Side-chain swaps in a minibinder against a Clostridium rhodanese-like protein

The binder covered a surface centered on a short, glycine-rich loop of its target, a rhodanese-like domain-containing protein from Clostridium. The patch continued onto the helix after that loop and took in residues near both ends of the target chain. All structures and effects on binding described here came from computational prediction, and none from an experiment.

Target sequence: MFNNKNVKNVNADEAYKLINENKNMIILDVRTKGEFESGHIPKAKNIPVQQLSTRIKELEKYKDTPILVHCTSGGRSPSAVKSLVNNNFTQIYHLNRGLMSWKH

Starting binder, 74 residues: SEMEEQFSNVVEYVRENLENPDSEDVKLEAQMFFNFYPDKDVRKLINRIKSPRLRRIFRRLFREYLAKKRAAAQ

Predicted structure:
């Protein structure tokens, strides 16, 4: 599924490095609002995965911006990545082990 | 494989939440995983779970997922 040239799976250390090297990077947290409010990566934007298709236009100006996508453990985020691919996002980074892997 | 690695992480998440395996967040994480992969592949992974308690939880969540999927197809 993610052998698309626009998608790269990254671990937490790689994601942290990318965030620090790309100050314009968008961090997209596709967990529920309640999960997000309980704790999230600083400066992350929250669009719950079930709302992403109807709210994709909120990200329209970021189609060529690096976007890091994650959920808790990687159960929800593949569907979010697929939605971004289908909407022509070109720099998708997937924290495929989710926030559980985040130690920063 | 990527599927197996993602499943292992989902199982670990459920294990960490055994006191609330039916919480909406836990169910969403598992059932969106089920929805992303073919049902036969998911069933095989669930049957390989070594913990009987976790295996029973995942079988229940998958059964609920399949019921929802069947209802949505009408």
């Amino acid at each position: 599924m993610f052998n698309n040239k626009n998608v790269k799976n990254v671990n937490a250390d790689e994601a942290y490095k990318l965030i620090n090297e790309n100050k314009n990077m968008i961090i997209l947290d596709v967990r529920t609002k309640g999960e997000f409010e309980s704790g999230h990566i600083p400066k992350a934007k929250n669009i719950p995965v079930q709302q992403l298709s109807t709210r994709i236009k909120e990200l329209e100006k970021y189609k060529d911006t690096p976007i890091l996508v994650h959920c808790t453990s990687g159960g929800r985020s593949p569907s979010a990545v697929k939605s971004l691919v289908n909407n022509n996002f070109t720099q998708i980074y997937h924290l495929n082990r989710g926030l559980m892997s985040w130690k920063h | 494989s990527e599927m197996e690695e993602q499943f292992s992480n989902v199982v670990e998440y459920v294990r960490e939440n055994l006191e609330n395996p039916d919480s909406e967040d836990v169910k969403l994480e598992a059932q969106m995983f089920f929805n992303f992969y073919p049902d036969k592949d998911v069933r095989k992974l669930i049957n390989r779970i070594k913990s009987p308690r976790l295996r029973r939880i995942f079988r229940r969540l998958f059964r609920e997922y399949l019921a929802k999927k069947r209802a949505a197809a009408q």

Two binder helices formed the starting interface. Helix 2 placed E29 and F33 against the target's S73–G75 loop, L28 and M32 beside target R76, D25 near target E35, and F36 over target P78. Helix 1 reached target R97 through N9, and target M100 through E12 and Y13. Each trial was made on the working design, meaning the best so far, and compared with it. Swaps always refer to binder positions.

1. The first trial combined E2G, V10L and Y13H in helix 1. E2 had hydrogen-bonded to target N9, V10 had grazed target S73 and G75, and Y13 had rested against target T72 and M100. Together the swaps were predicted to diminish binding, and the starting design was retained. The variant could not be placed reliably on the target. Glycine may have loosened the helix, leucine may have crowded the loop, or histidine may have covered less surface than tyrosine.

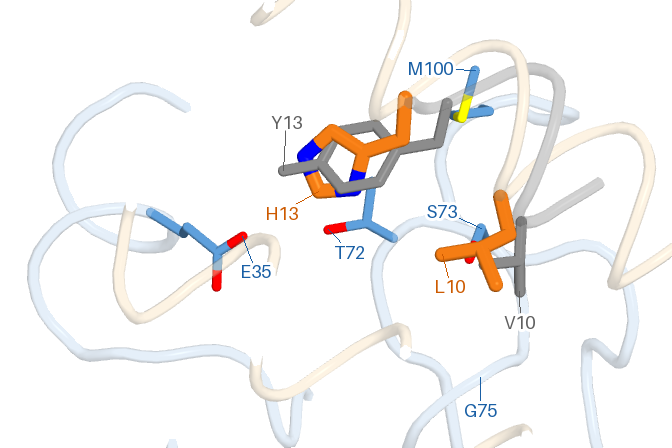
Y13H and V10L are shown near target T72, S73, G75 and M100, with old side chains in gray, new ones in orange and target residues in blue. Dashes in these pictures mark polar contacts in a single prediction; the text follows the consensus of the predictions, so the two can differ.

2. E29Y, F33T and F36M were made in helix 2. E29 had hydrogen-bonded to the backbone of target S73, G74 and G75 and formed a salt bridge with target R76. F33 had shared a backbone hydrogen bond with target G75, while F36 had lain against target M1, F2, P78, S79 and K82. The set was predicted to diminish binding sharply and was dropped. No dependable bound arrangement emerged. Removing a carboxylate from the loop was a plausible cause, although two aromatic rings disappeared with it.

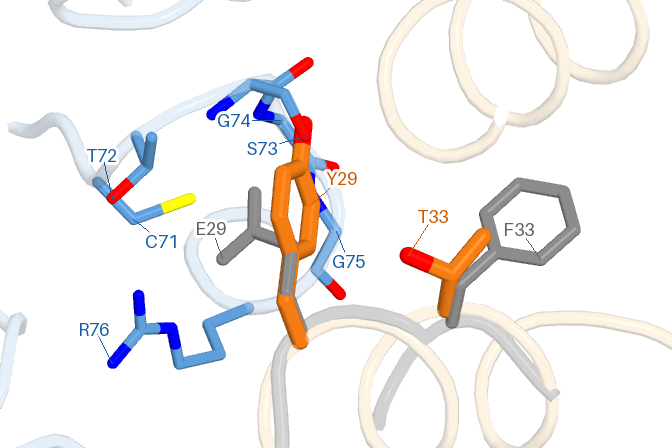
E29Y and F33T are overlaid on the earlier design's pose beside target residues C71 through R76.

3. The next swaps were E2M in helix 1 and D25I and F33M in helix 2. E2 had hydrogen-bonded to target N9, and F33 to the backbone of target G75. D25 had hydrogen-bonded to target T32 while sitting against the like-charged target E35. This combination was predicted to boost binding greatly, and it became the working design. M2 now lay against target M1 and F2, I25 met target E35 and T72, and M33 leaned on target G75 while keeping the backbone bond. Elsewhere, binder E5 gained a hydrogen bond to target N96, and binder Q6 bonded to the target G74 backbone and touched target P78. Binder N9 and E12 lost their packing against target S73 and M100, respectively. Relief of charge repulsion and added nonpolar contact probably helped, but no single swap could be credited.

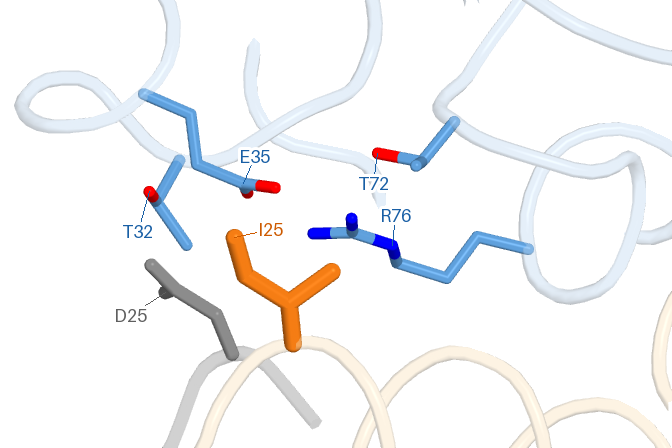
D25I is shown with target T32, E35, T72 and R76.

4. Q6A, E29S and M33T shortened three side chains facing the target loop. Q6 had engaged target G74 and P78, E29 the loop backbone and target R76, and M33 target G75. They were predicted to diminish binding severely, so none was kept. The binder's position became uncertain. Serine lacks the reach and charge of glutamate, and alanine has no side-chain hydrogen bonds, so much of the polar network was likely lost.

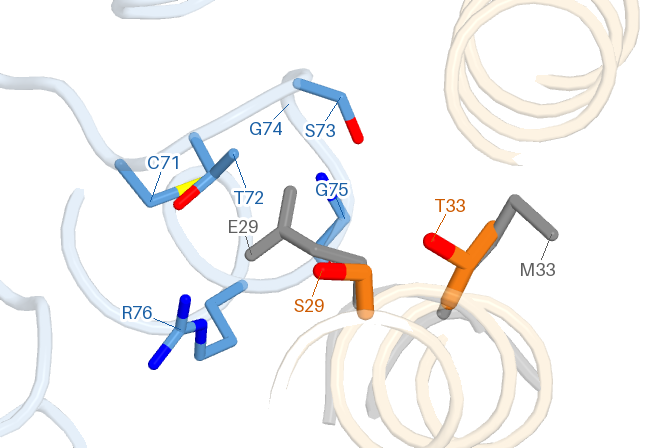
E29S and M33T are superimposed on the earlier design's pose, with target residues C71 through R76 drawn.

5. M32A was tried alone in helix 2, where methionine had contacted target V49 and R76. The swap was predicted to boost binding and was carried into the working design. A32 still touched target R76 but no longer reached V49. Binder E29 gained contact with target C71 and binder E12 regained target M100, while binder N9 lost a hydrogen bond to target R97. The smaller side chain may have let the helix settle more closely over the loop.

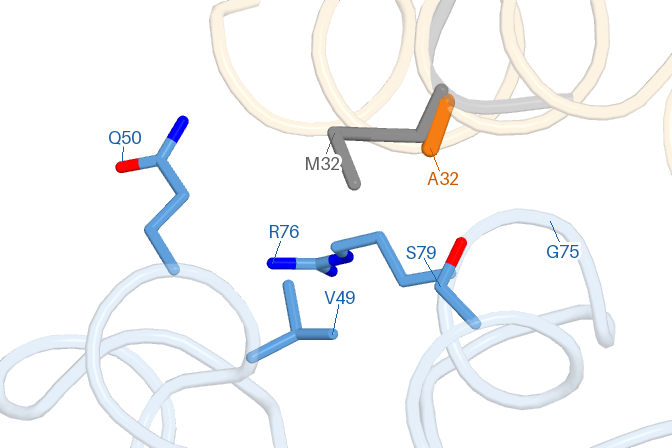
M32A is shown among target V49, Q50, G75, R76 and S79.

6. This trial joined E5D and N9E in helix 1 with E29R in helix 2. Binder E5 and N9 had hydrogen-bonded to target N96, and E29 had nestled in the target loop beside R76. The swaps were predicted to diminish binding greatly and were discarded. No trustworthy complex was obtained. A long, positive arginine probably suited neither the loop's backbone amides nor target R76, though the helix 1 changes could also have contributed.

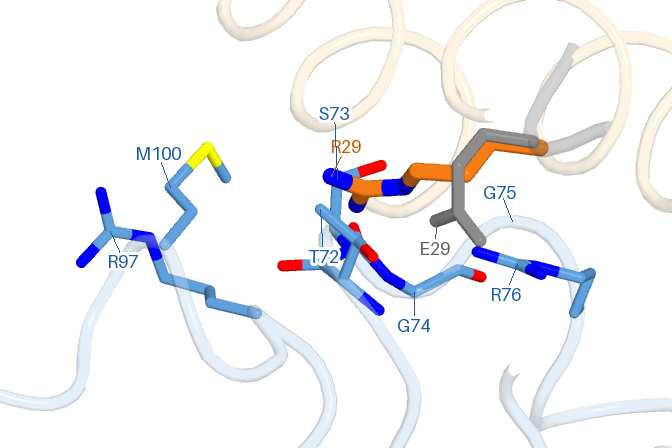
E29R is laid over the earlier design's pose near target T72 through R76, R97 and M100.

7. E12Y replaced a helix 1 glutamate that had formed a salt bridge with target R97 and touched target M100. Tyrosine was predicted to diminish binding, so E12 stayed. Y12 kept the contact with target M100 but lost the salt bridge. This suggested that charge pairing was worth more here than a larger aromatic surface.

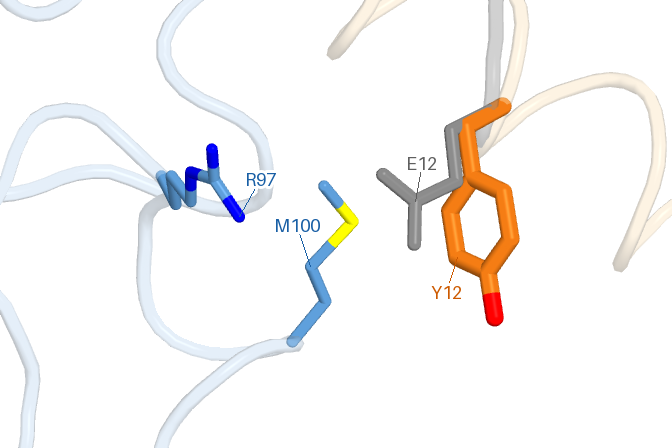
E12Y is shown beside target R97 and M100.

8. N9H, Y13W and E29K came next. Binder N9 had bonded to the backbone of target N96, Y13 had covered target T72, S73 and M100, and E29 had held the target loop and R76. The trio, predicted to diminish binding steeply, was set aside. It gave no reliable placement. Lysine reversed the charge facing target R76, a likely penalty that could not be separated from the other swaps.

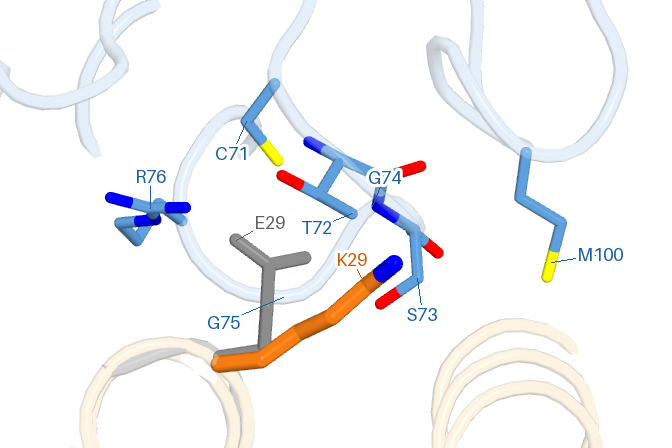
E29K is overlaid on the earlier design's pose with target C71 through R76 and M100.

9. V10M lengthened a helix 1 side chain that had only brushed target S73, G74 and G75. This swap was predicted to diminish binding by a wide margin, and valine was retained. M10 still made only glancing contact with target S73 and G75. Binder Q6 lost its hydrogen bond to target G75, binder E29 lost its packing against target S73, and binder N9 gained contact with target R97. Methionine may have disturbed its neighbors' fit on the loop, but these small shifts did not fully explain so large an effect.

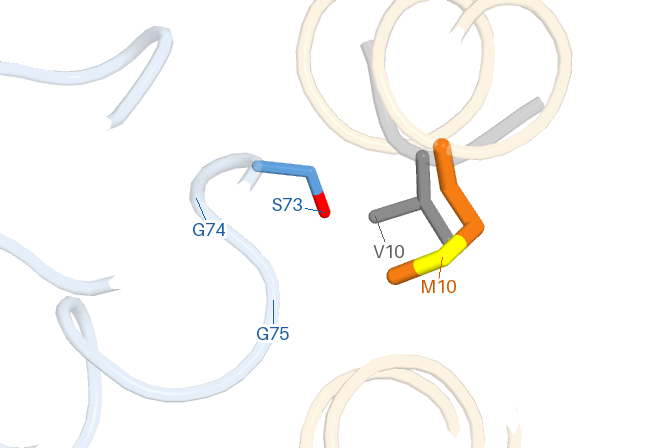
V10M is shown next to target S73, G74 and G75.

10. F36L changed the helix 2 residue that had lain across target F2, P78, S79 and K82. On its own it was predicted to diminish binding strongly, and F36 stayed. The variant had no well-defined position on the target. Because leucine is also hydrophobic, the size and flat face of the ring were probably what this patch favored.

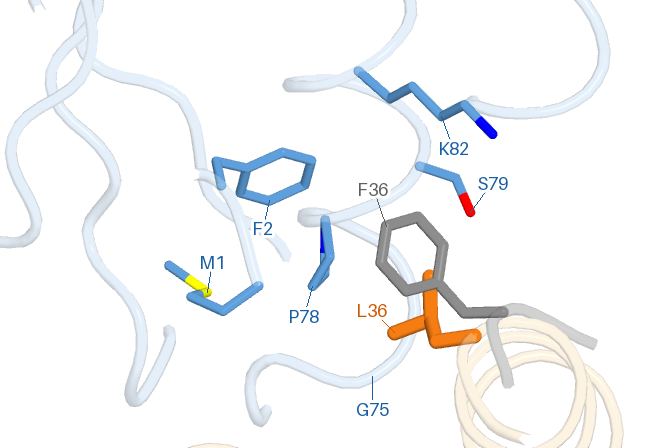
F36L is shown with target M1, F2, P78, S79 and K82.

11. I25D and M33F restored two starting residues, and A32D accompanied them in helix 2. I25 had touched target E35 and T72, A32 had touched target R76, and M33 had made the backbone bond to target G75. The combination was predicted to diminish binding heavily and was not adopted. Its bound geometry remained unresolved. D25 may have renewed the repulsion with target E35, and D32 may have been costly to bury despite the nearby target R76.

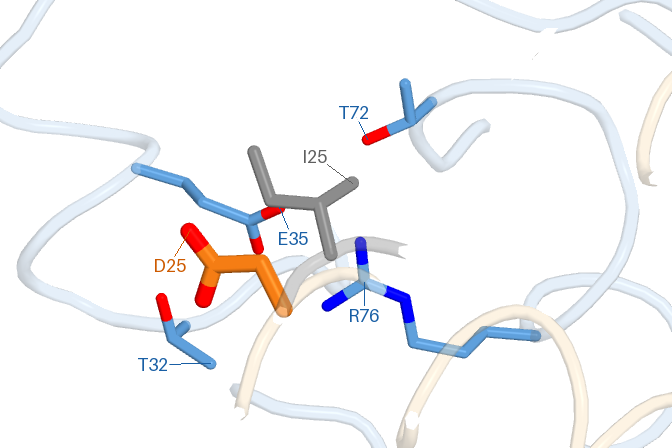
I25D is shown near target T32, E35, T72 and R76.

12. M2E, E29D and A32D were tried together. M2 had rested on target F2, A32 on target R76, and E29 in the target loop. These swaps were predicted to diminish binding markedly, leaving the working design unchanged. No credible interface could be read. Aspartate kept the charge at position 29 but, being a carbon shorter, may have fallen short of the loop. The two added acids were other possible causes.

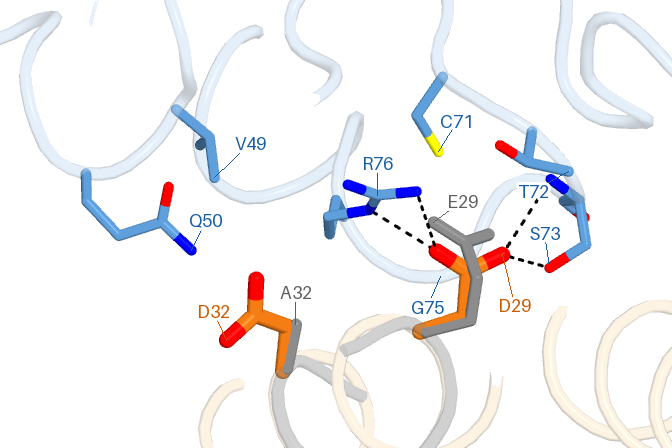
E29D and A32D are shown with target V49, Q50, C71, T72, S73, G75 and R76.

13. A32I put a branched side chain where alanine had touched target R76. Isoleucine was predicted to diminish binding greatly, so alanine remained. I32 reached target Q50 as well as R76, and binder M33 gained packing against target G75, but binder E29 lost target C71. Read alongside trial 5, this suggested that bulk at position 32 kept E29 from seating fully, outweighing any added contact.

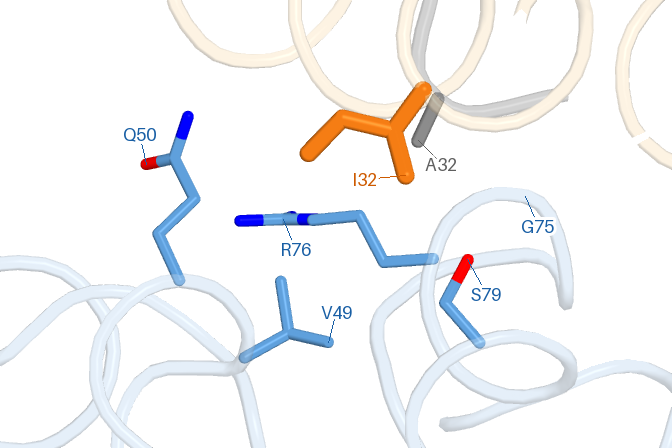
A32I is shown among target V49, Q50, G75, R76 and S79.

14. Y13L removed the helix 1 ring that had covered target T72, S73 and M100. The change was predicted to diminish binding and was not kept. L13 held on to target S73 and M100 but lost T72. Tyrosine's longer side chain apparently spanned this surface more completely.

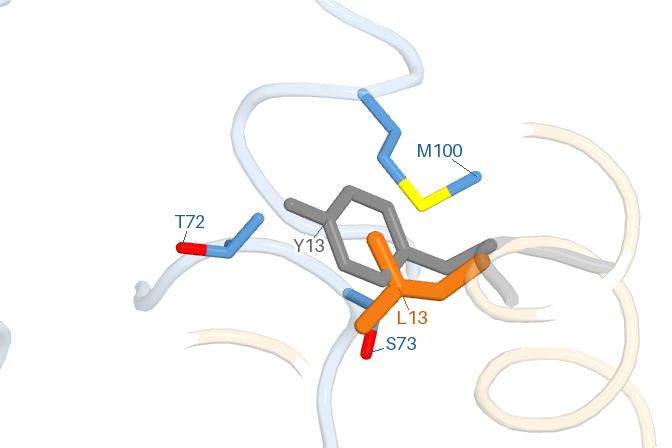
Y13L is shown against target T72, S73 and M100.

15. Y13F, E29W and F36W each introduced an aromatic residue. Y13 had met target T72, S73 and M100, E29 had bonded to the target loop, and F36 had covered the patch around target P78. The swaps were predicted to diminish binding drastically and were dropped. The binder could not be positioned with any certainty. Tryptophan at position 29 could not reproduce a carboxylate's bonds, which may have masked any effect of the other two swaps.

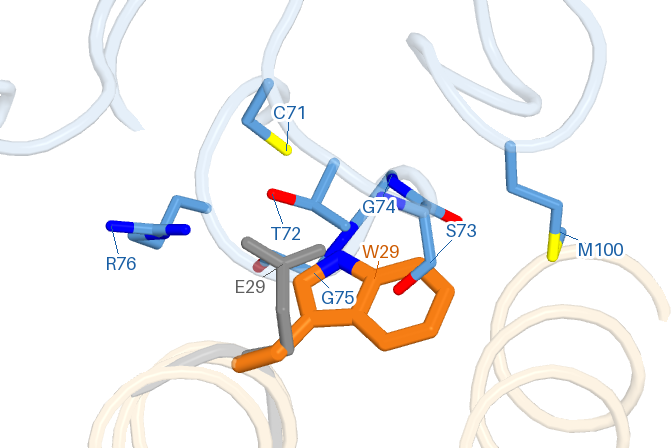
E29W is superimposed on the earlier design's pose near target C71 through R76 and M100.

16. Q6Y was combined with A32Y and F36L. Q6 had hydrogen-bonded to the backbone of target G74 and G75 and touched P78. A32 had met target R76, and F36 target F2, P78, S79 and K82. The set was predicted to diminish binding sharply, and the working design stood. Y6 kept target P78 but traded the loop bonds for hydrogen bonds to target N9 and H94. Y32 spread over target V49, Q50 and R76, while L36 retained only target P78 and S79. The new contacts apparently did not make up for those lost, and F36L had already been costly alone.

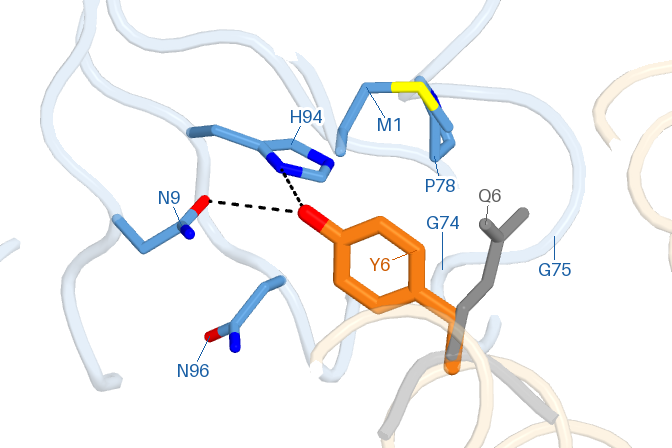
Q6Y is shown with target N9, G74, G75, P78 and H94.

17. V10N, Y13W and E29P spanned both helices. V10 had skimmed the target loop, Y13 had lain on target T72, S73 and M100, and E29 had bonded to the loop and target R76. This group was predicted to diminish binding severely and was discarded. No convincing complex resulted. Proline removed the carboxylate and may have distorted helix 2, though its share of the effect was not isolated.

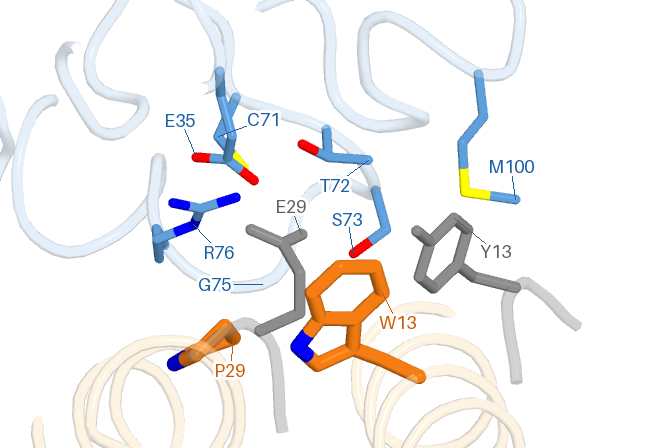
E29P and Y13W are overlaid on the earlier design's pose with target E35, C71, T72, S73, G75, R76 and M100.

The best design overall came from trial 5 and carried E2M, D25I, M32A and F33M. Together these swaps were predicted to boost binding greatly over the start, and the interface was modelled with confidence.

Final binder: SMMEEQFSNVVEYVRENLENPDSEIVKLEAQAMFNFYPDKDVRKLINRIKSPRLRRIFRRLFREYLAKKRAAAQ

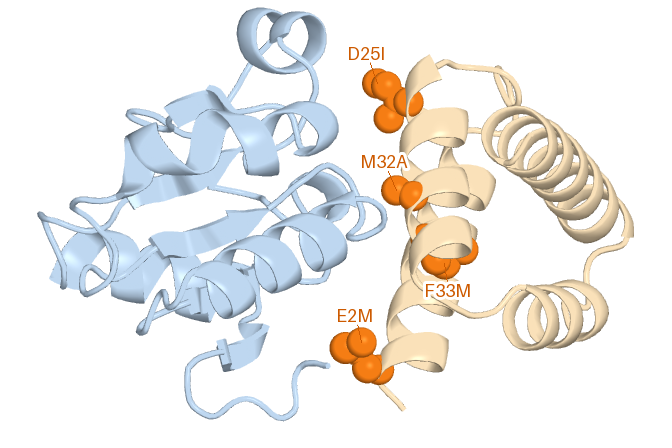
The whole final complex is shown with the target in pale blue, the binder in pale orange and the side chains that differ from the start as orange spheres.

The predictions favored a binder built around glutamate at position 29, hydrogen-bonded to the target's S73–G75 backbone and paired with target R76. Every variant that replaced it fared far worse, although each also carried other swaps. Single swaps gave more direct support for phenylalanine at 36 over the target P78 patch, tyrosine at 13 between target T72 and M100, and glutamate at 12 opposite target R97. They also favored compact side chains near the loop, namely alanine at 32 and valine at 10.

Nonpolar M2, I25 and M33 in the binder were favored as a group. Binder Q6 supplied hydrogen bonds to the target loop, and binder E5 and N9 to target N96, though none was changed alone. The predictions argued against added bulk at 10 or 32, leucine in place of the rings at 13 or 36, and loss of the acid at 12 or 29. Less directly, they argued against an acid at 25 facing target E35.